Q: How does a nanobody grip helices whose greasy side chains lie right beside acidic ones? It has to cover the former without leaving the latter short of polar partners. The target here is a nucleotidyltransferase from Cyanobacteriota.

Target sequence: MSSRTWKLRVRDILIAIESIRQRTSGLTYEAFSKNETLVDSILYKYVVIGEAARQIPEEIQKLAPDVPWRLMNDIRNVIAHEYFQVRLDIVWQGIHEELPLLVEPLQHLLESEAED

Starting nanobody: QVQLVESGGGLVQAGGSLRLSCAVSGRTVSEYTMGWFRQAPGKEREFVAGIFRSGRYTYVADSAKGRFTISRDNAKNSVYLQMDSLKPEDTALYYCAALSPGLFYDYPDEDDYDYWGQGTQVTVSS

The predicted pose of the binder on its target:
Amino acid sequence: MSSRTWKLRVRDILIAIESIRQRTSGLTYEAFSKNETLVDSILYKYVVIGEAARQIPEEIQKLAPDVPWRLMNDIRNVIAHEYFQVRLDIVWQGIHEELPLLVEPLQHLLESEAED
Amino acid sequence: QVQLVESGGGLVQAGGSLRLSCAVSGRTVSEYTMGWFRQAPGKEREFVAGIFRSGRYTYVADSAKGRFTISRDNAKNSVYLQMDSLKPEDTALYYCAALSPGLFYDYPDEDDYDYWGQGTQVTVSS
């Protein structure tokens, strides 16, 4: 996979994170959890993040070890097959407390000179 | 390398209180989701309480709800388990565990935790 291809996948993750932030900005948990269409759209963005992460080569993933690549790789299967296992309060805390922490390491990875 | 060292265990009378500590070294405690587990003789290890990396979200097993409280002190790089109203069935070896940040959709279970302490014994007499 060329360096341009995996960089596109990293950008896909960053775009999904920003979309999640925009769609949940200013909401309460109660408003979020009761809006089924919004919840579905956020969970779809989780799937996008997981699928994009899965397409990034392991040697590239190792350049950003603070990013939870293993957990990202698994999220697509959980949402597709074990939807009732998804706990919205935990997703909510992740949106506000975990996802923002991924932005800087992912941006630094885009600035990497590593090639496929 | 992150290392976890539990302390504060001991013998306590039923109805009493005990505070367990988990000292984190090598890394900063706020980098991890932290959990307490316990294992009584002849039983499987079970979850007791957890605190997410932010420090704002905690969760406690049903068997300990209302009696045990997990907390974190970033300045001391430590996690605590305050155990009140202790019962003989709380007798166990208590373990501290740590998990790197993640994209969570549920509470982490035992298999998700990557780093473990050696455990501290709590014995509750009748």

A: All the structures and binding effects are computed rather than measured, so they may be mistaken. Numbering runs sequentially along each chain, not by an antibody scheme.

Q: The first step is P101F and Y105F, in the binder's CDR3 loop. What is the verdict?

A: The starting design has no reliable pose to read old contacts from. The verdict is very favourable: predicted binding rises sharply, and both mutations stay. Binder Phe101 lies against target Pro68, Glu98, Leu101 and Leu102. Binder Phe105 nestles among hydrophobic target residues, including Tyr46, Ile75, Val78 and Ile79. A larger nonpolar group at 101 and one less hydroxyl to bury at 105 probably suit these patches, though their effects can't be separated.

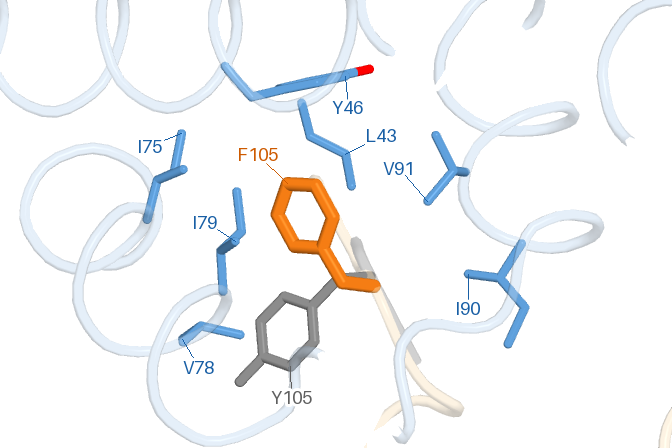
Y105F near target Tyr46, Ile75, Val78 and Ile79, with the old side chain gray, the new one orange and target residues blue. Each close-up shows one of several predicted models, with close polar atoms joined by dashes; the text follows the consensus of the predictions, so the two can differ.

Q: What's the outcome of adding F52S, S100R and P108E?

A: Of the old residues, only Phe52 in CDR2 has steady contacts, with target Ile90 and Gln93. An improvement is predicted, and all three are kept. The pose shifts: binder Ser52, Ser54 and the Arg53 backbone hydrogen-bond to target Glu97, while Arg100 forms a salt bridge with target Asp66. Giving those acids partners may explain the gain.

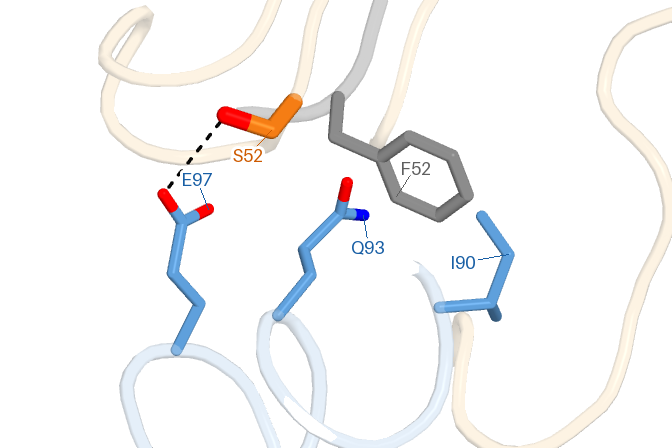
F52S beside target Ile90, Gln93 and Glu97.

Q: Is F101L with G102K and F105W worth pursuing?

A: Beforehand, Phe101 touches target Pro68, the Gly102 backbone bonds to target Glu98, and Phe105 touches target Ile90. No, it is predicted to bind far worse. The new leucine still reaches Pro68, Lys102 meets target Leu71, and Trp105 spreads onto target Gln93, Gly94 and Glu98, but the Asp66 salt bridge goes. The added bulk may unseat the loop.

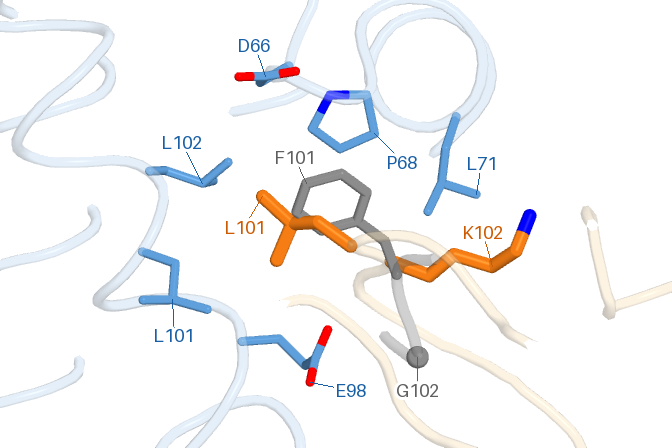
F101L and G102K among target Pro68, Leu71 and Glu98.

Q: Back on the step 2 design, how would you judge G102Q, L103F and Y107F?

A: Next to Gly102's backbone bond, Leu103 rests on target Leu71, Gly94 and Glu98; Tyr107 covers target Ile90 and hydrogen-bonds to Gln93. Unfavourable: modelled binding drops steeply. Gln102 reaches target Ile90 and Gln93, and Phe103 reaches target Met72 and Ile75, but Phe107 only grazes the surface, and binder Arg53 loses its salt bridge to Glu98. Crowding at 102 and 103 is one possible cause.

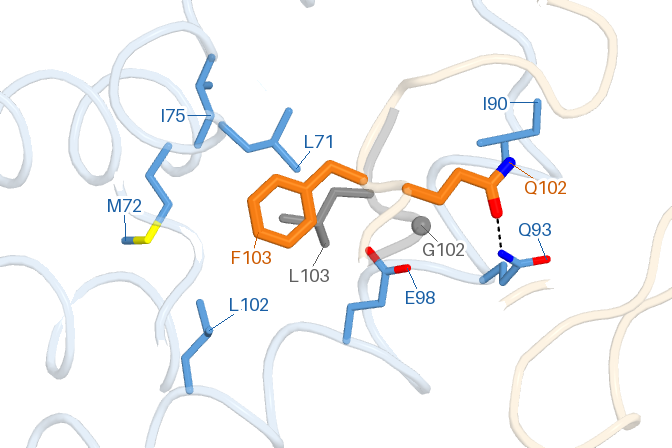
L103F and G102Q with target Met72, Ile75, Gln93 and Glu98.

Q: What comes of G102T, L103F and F104L instead?

A: Gly102 and Leu103 start as before, and Phe104 sits on target Tyr46, Val78 and Ile79. A large reduction is predicted. Thr102 adds a hydrogen bond to target Glu98, Phe103 touches more of the target, and Leu104 keeps the old ring's partners. Yet the Arg53 bridge breaks again, and Phe105 leaves target Ile90. New contacts may be costing the loop its fit elsewhere.

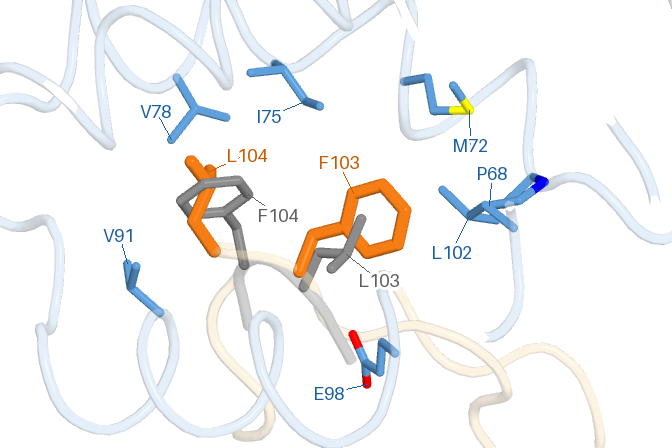
L103F and F104L near target Pro68, Met72, Ile75 and Val78.

Q: Is G102S with F104L and Y107I worth taking forward?

A: The old residues contact target Glu98, the Tyr46 patch, and Ile90 with Gln93, respectively. Yes, it is expected to bind better and becomes the best design so far. Ser102 bonds to Glu98 through both backbone and side chain, Leu104 meets target Tyr46, Ile75 and Ile79, and Ile107 retains Ile90. A small hydroxyl plausibly satisfies the acid without crowding, although no mutation is isolated.

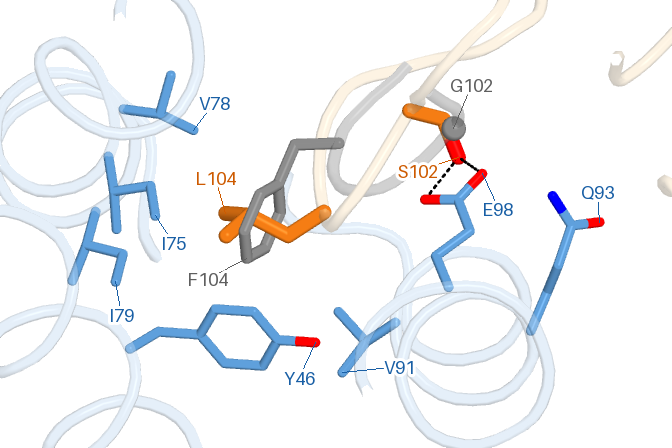
F104L and G102S with target Tyr46, Ile75, Ile79 and Glu98.

Q: What verdict would you give E31R and T33F in CDR1, plus R56K?

A: Glu31 has no stable partner, Thr33 hydrogen-bonds to target Gln93, and Arg56 brushes target Glu97. Neutral: predicted binding is flat, so they aren't kept. The replacements only skim target Asp66, Gln93 and Glu97, probably too lightly to matter.

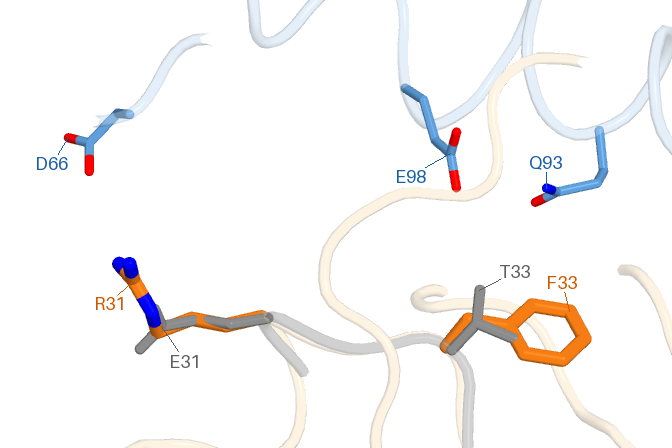
T33F and E31R near target Asp66, Gln93 and Glu98.

Q: What happens with R56Y, R100K and L103N?

A: Arg56 brushes target Glu97, Arg100 pairs with target Asp66, and Leu103 touches target Leu71 while its backbone bonds to Glu98. Computed binding falls a long way. Tyr56 and Lys100 preserve their predecessors' contacts, but Asn103 scarcely reaches Leu71 and loses the backbone bond. A polar amide in a greasy spot is the likeliest cause.

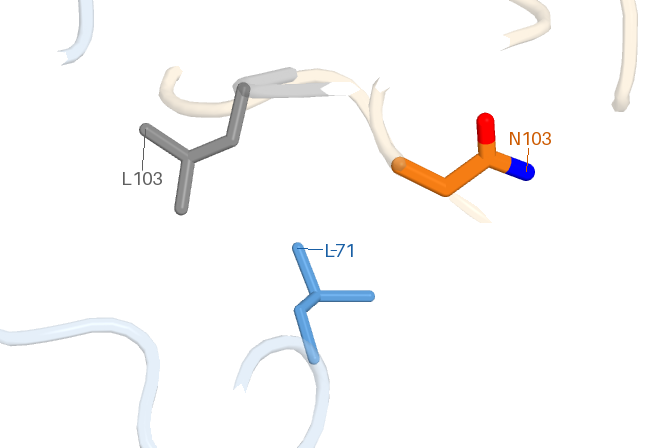
L103N beside target Leu71, with the old binder laid onto the new pose.

Q: Are T28S, T33F and D112R worth pursuing?

A: Only Thr33 starts with a steady contact, its bond to target Gln93. Yes, predicted binding improves, making this the best design so far. Phe33 leans on Gln93, which also gains a bond from binder Ser102. Arg112 skims target Leu71 and Asp74, and Ser28 has no partner. Removing a negative charge near Asp74 might help, but the contacts don't settle it, and T33F also appeared in a neutral step.

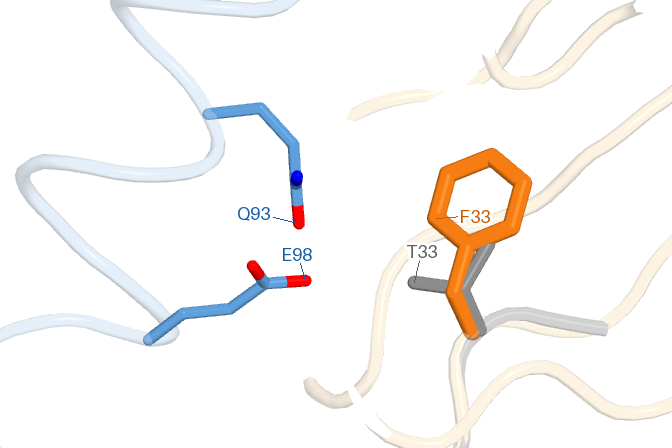
T33F beside target Gln93 and Glu98.

Q: How do you rate L104W with R112M?

A: Leu104 rests on target Tyr46, Ile75 and Ile79, while Arg112 skims target Leu71 and Asp74. Unfavourable: expected binding goes down. Trp104 trades Ile79 for target Met72, Met112 only grazes Leu71, and binder Phe105 loses Asp74 and Ile75. The large indole may displace its neighbour, though the lost charge could also count.

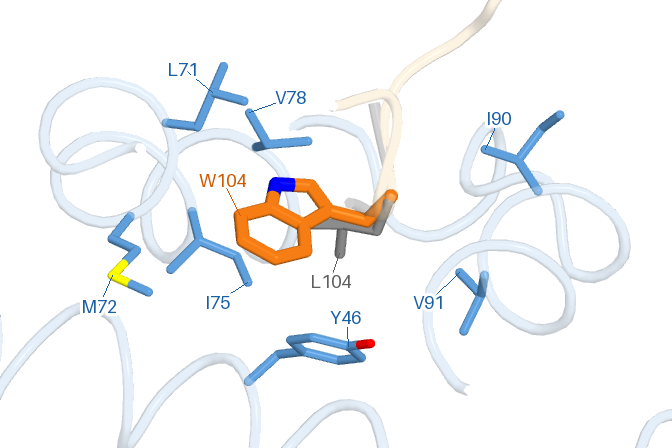
L104W among target Tyr46, Met72 and Ile75.

Q: What's the outcome of R56E and R100G?

A: Arg56 lies at the edge of target Glu97, and Arg100 bridges to target Asp66. No meaningful shift is predicted, so the arginines stay. Glu56 puts like charges close together and Gly100 gives up the bridge, suggesting that these charges contribute little, perhaps because water screens them.

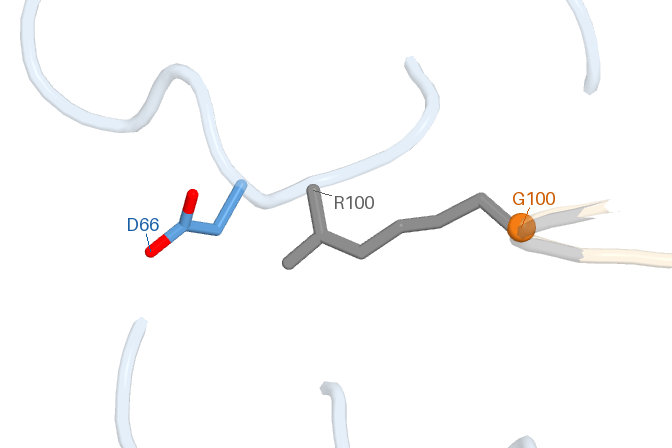
R100G beside target Asp66.

Q: Is the F101P and S102G variant worth keeping?

A: Phe101 covers target Pro68, Glu98, Leu101 and Leu102, and Ser102 bonds to target Gln93 and Glu98. No, it binds far worse in the model. Proline retains only Glu98, and glycine loses the hydrogen bonds. Restoring these starting residues appears to remove a central anchor.

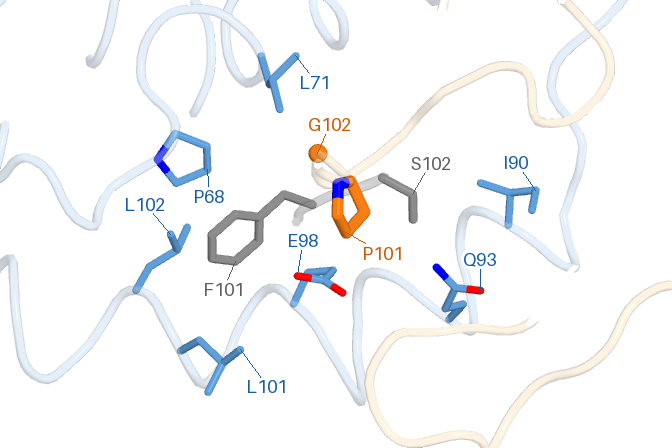
F101P and S102G with target Pro68, Gln93, Glu98, Leu101 and Leu102.

Q: Your verdict on V29I, L104V and E108D?

A: Val29 has no lasting contact, Leu104 occupies the target's Tyr46 patch, and Glu108 now pairs with target Arg87. Neutral: computed binding is level, and none is adopted. Ile29 stays unengaged, Asp108 hardly reaches Arg87, and Val104 meets target Tyr46, Ile75 and Val91. That patch seems to tolerate a smaller aliphatic group.

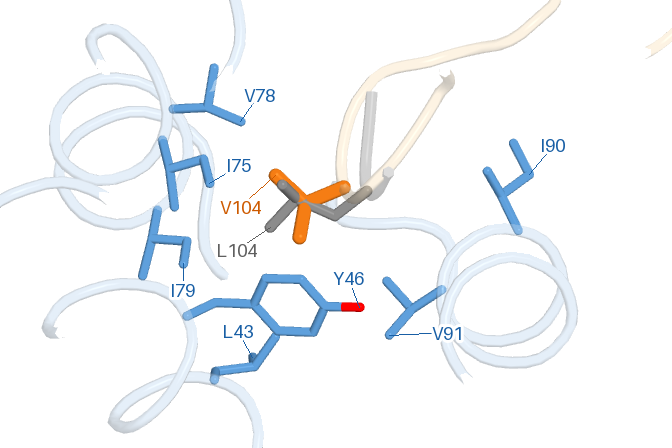
L104V among target Tyr46, Ile75, Ile79 and Val91.

Q: What results from Y59N, F101H and L103F?

A: Tyr59 bonds to the backbone of target Asp89, Phe101 covers the target's Pro68 patch, and Leu103 holds target Leu71 and Glu98. A reduction is predicted. Asn59 makes only glancing contacts, His101 bonds to Glu98 but leaves target Leu101 and Leu102, and Phe103 packs more widely but loses its backbone bond. Every variant with Phe103 has fared worse, hinting at a poor fit, though always alongside other mutations.

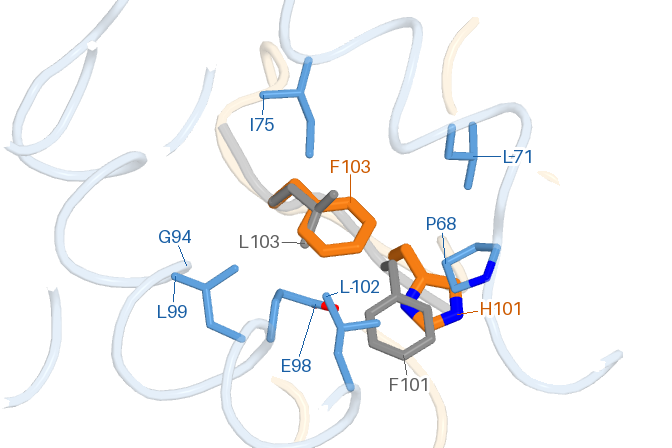
L103F and F101H near target Pro68, Leu71, Ile75 and Glu98.

Q: Would you pursue Y57S with Y59V?

A: Tyr57 lies across target Trp92, Gln93 and Glu97, and Tyr59 holds target Asp89. No, modelled binding is weaker. Ser57 keeps only Gln93, and Val59 touches target Arg87 instead of Asp89. The short side chains probably can't span this surface.

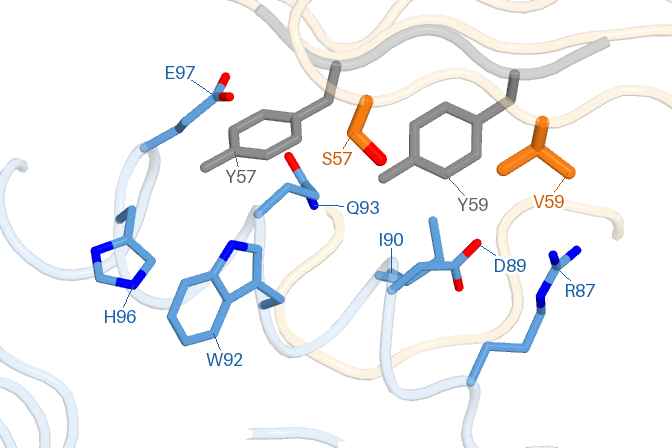
Y57S and Y59V with target Arg87, Asp89, Trp92, Gln93 and Glu97.

Q: And the verdict on R100S with I107F?

A: Arg100 pairs with target Asp66, and Ile107 touches target Ile90. Neutral: predicted binding holds steady, and neither is kept. Phe107 retains Ile90, while Ser100 gives up the bridge. New CDR2 packing may offset the side-chain bonds that binder Ser102 loses.

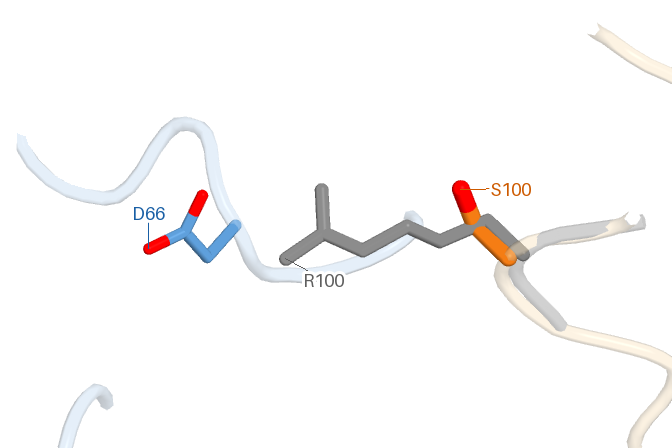
R100S beside target Asp66.

Q: Which design comes out best overall?

A: The one from step 9, predicted to bind far better than the start, with a confidently modelled interface. It carries T28S, T33F, F52S, S100R, P101F, G102S, F104L, Y105F, Y107I, P108E and D112R.

Final sequence: QVQLVESGGGLVQAGGSLRLSCAVSGRSVSEYFMGWFRQAPGKEREFVAGISRSGRYTYVADSAKGRFTISRDNAKNSVYLQMDSLKPEDTALYYCAALRFSLLFDIEDEDRYDYWGQGTQVTVSS

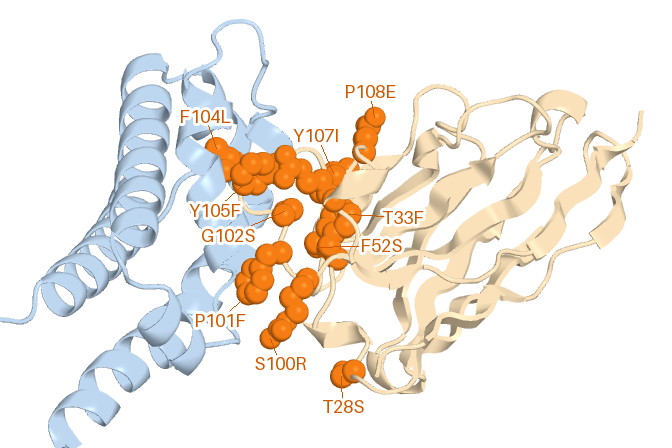
The final complex, with the target pale blue, the binder pale orange and side chains that differ from the start as orange spheres.

Q: So what does this target want from a binder?

A: The predictions favour a hydrophobic CDR3: phenylalanine at 101 against target Pro68, Leu101 and Leu102, leucine at 103, a modest aliphatic residue at 104, and phenylalanine at 105 against target Ile75 and Val78. They also favour small hydrogen-bond donors, with serines at 52 and 54 for target Glu97 and at 102 for target Glu98, flanked by tyrosines at 57 and 59. The salt bridges from binder positions 100 and 108 look dispensable.

They argue against bulk at 102, asparagine or phenylalanine at 103, tryptophan at 104 or 105, and shrinking both tyrosines. Because the mutations come in groups, each single-position preference remains an inference.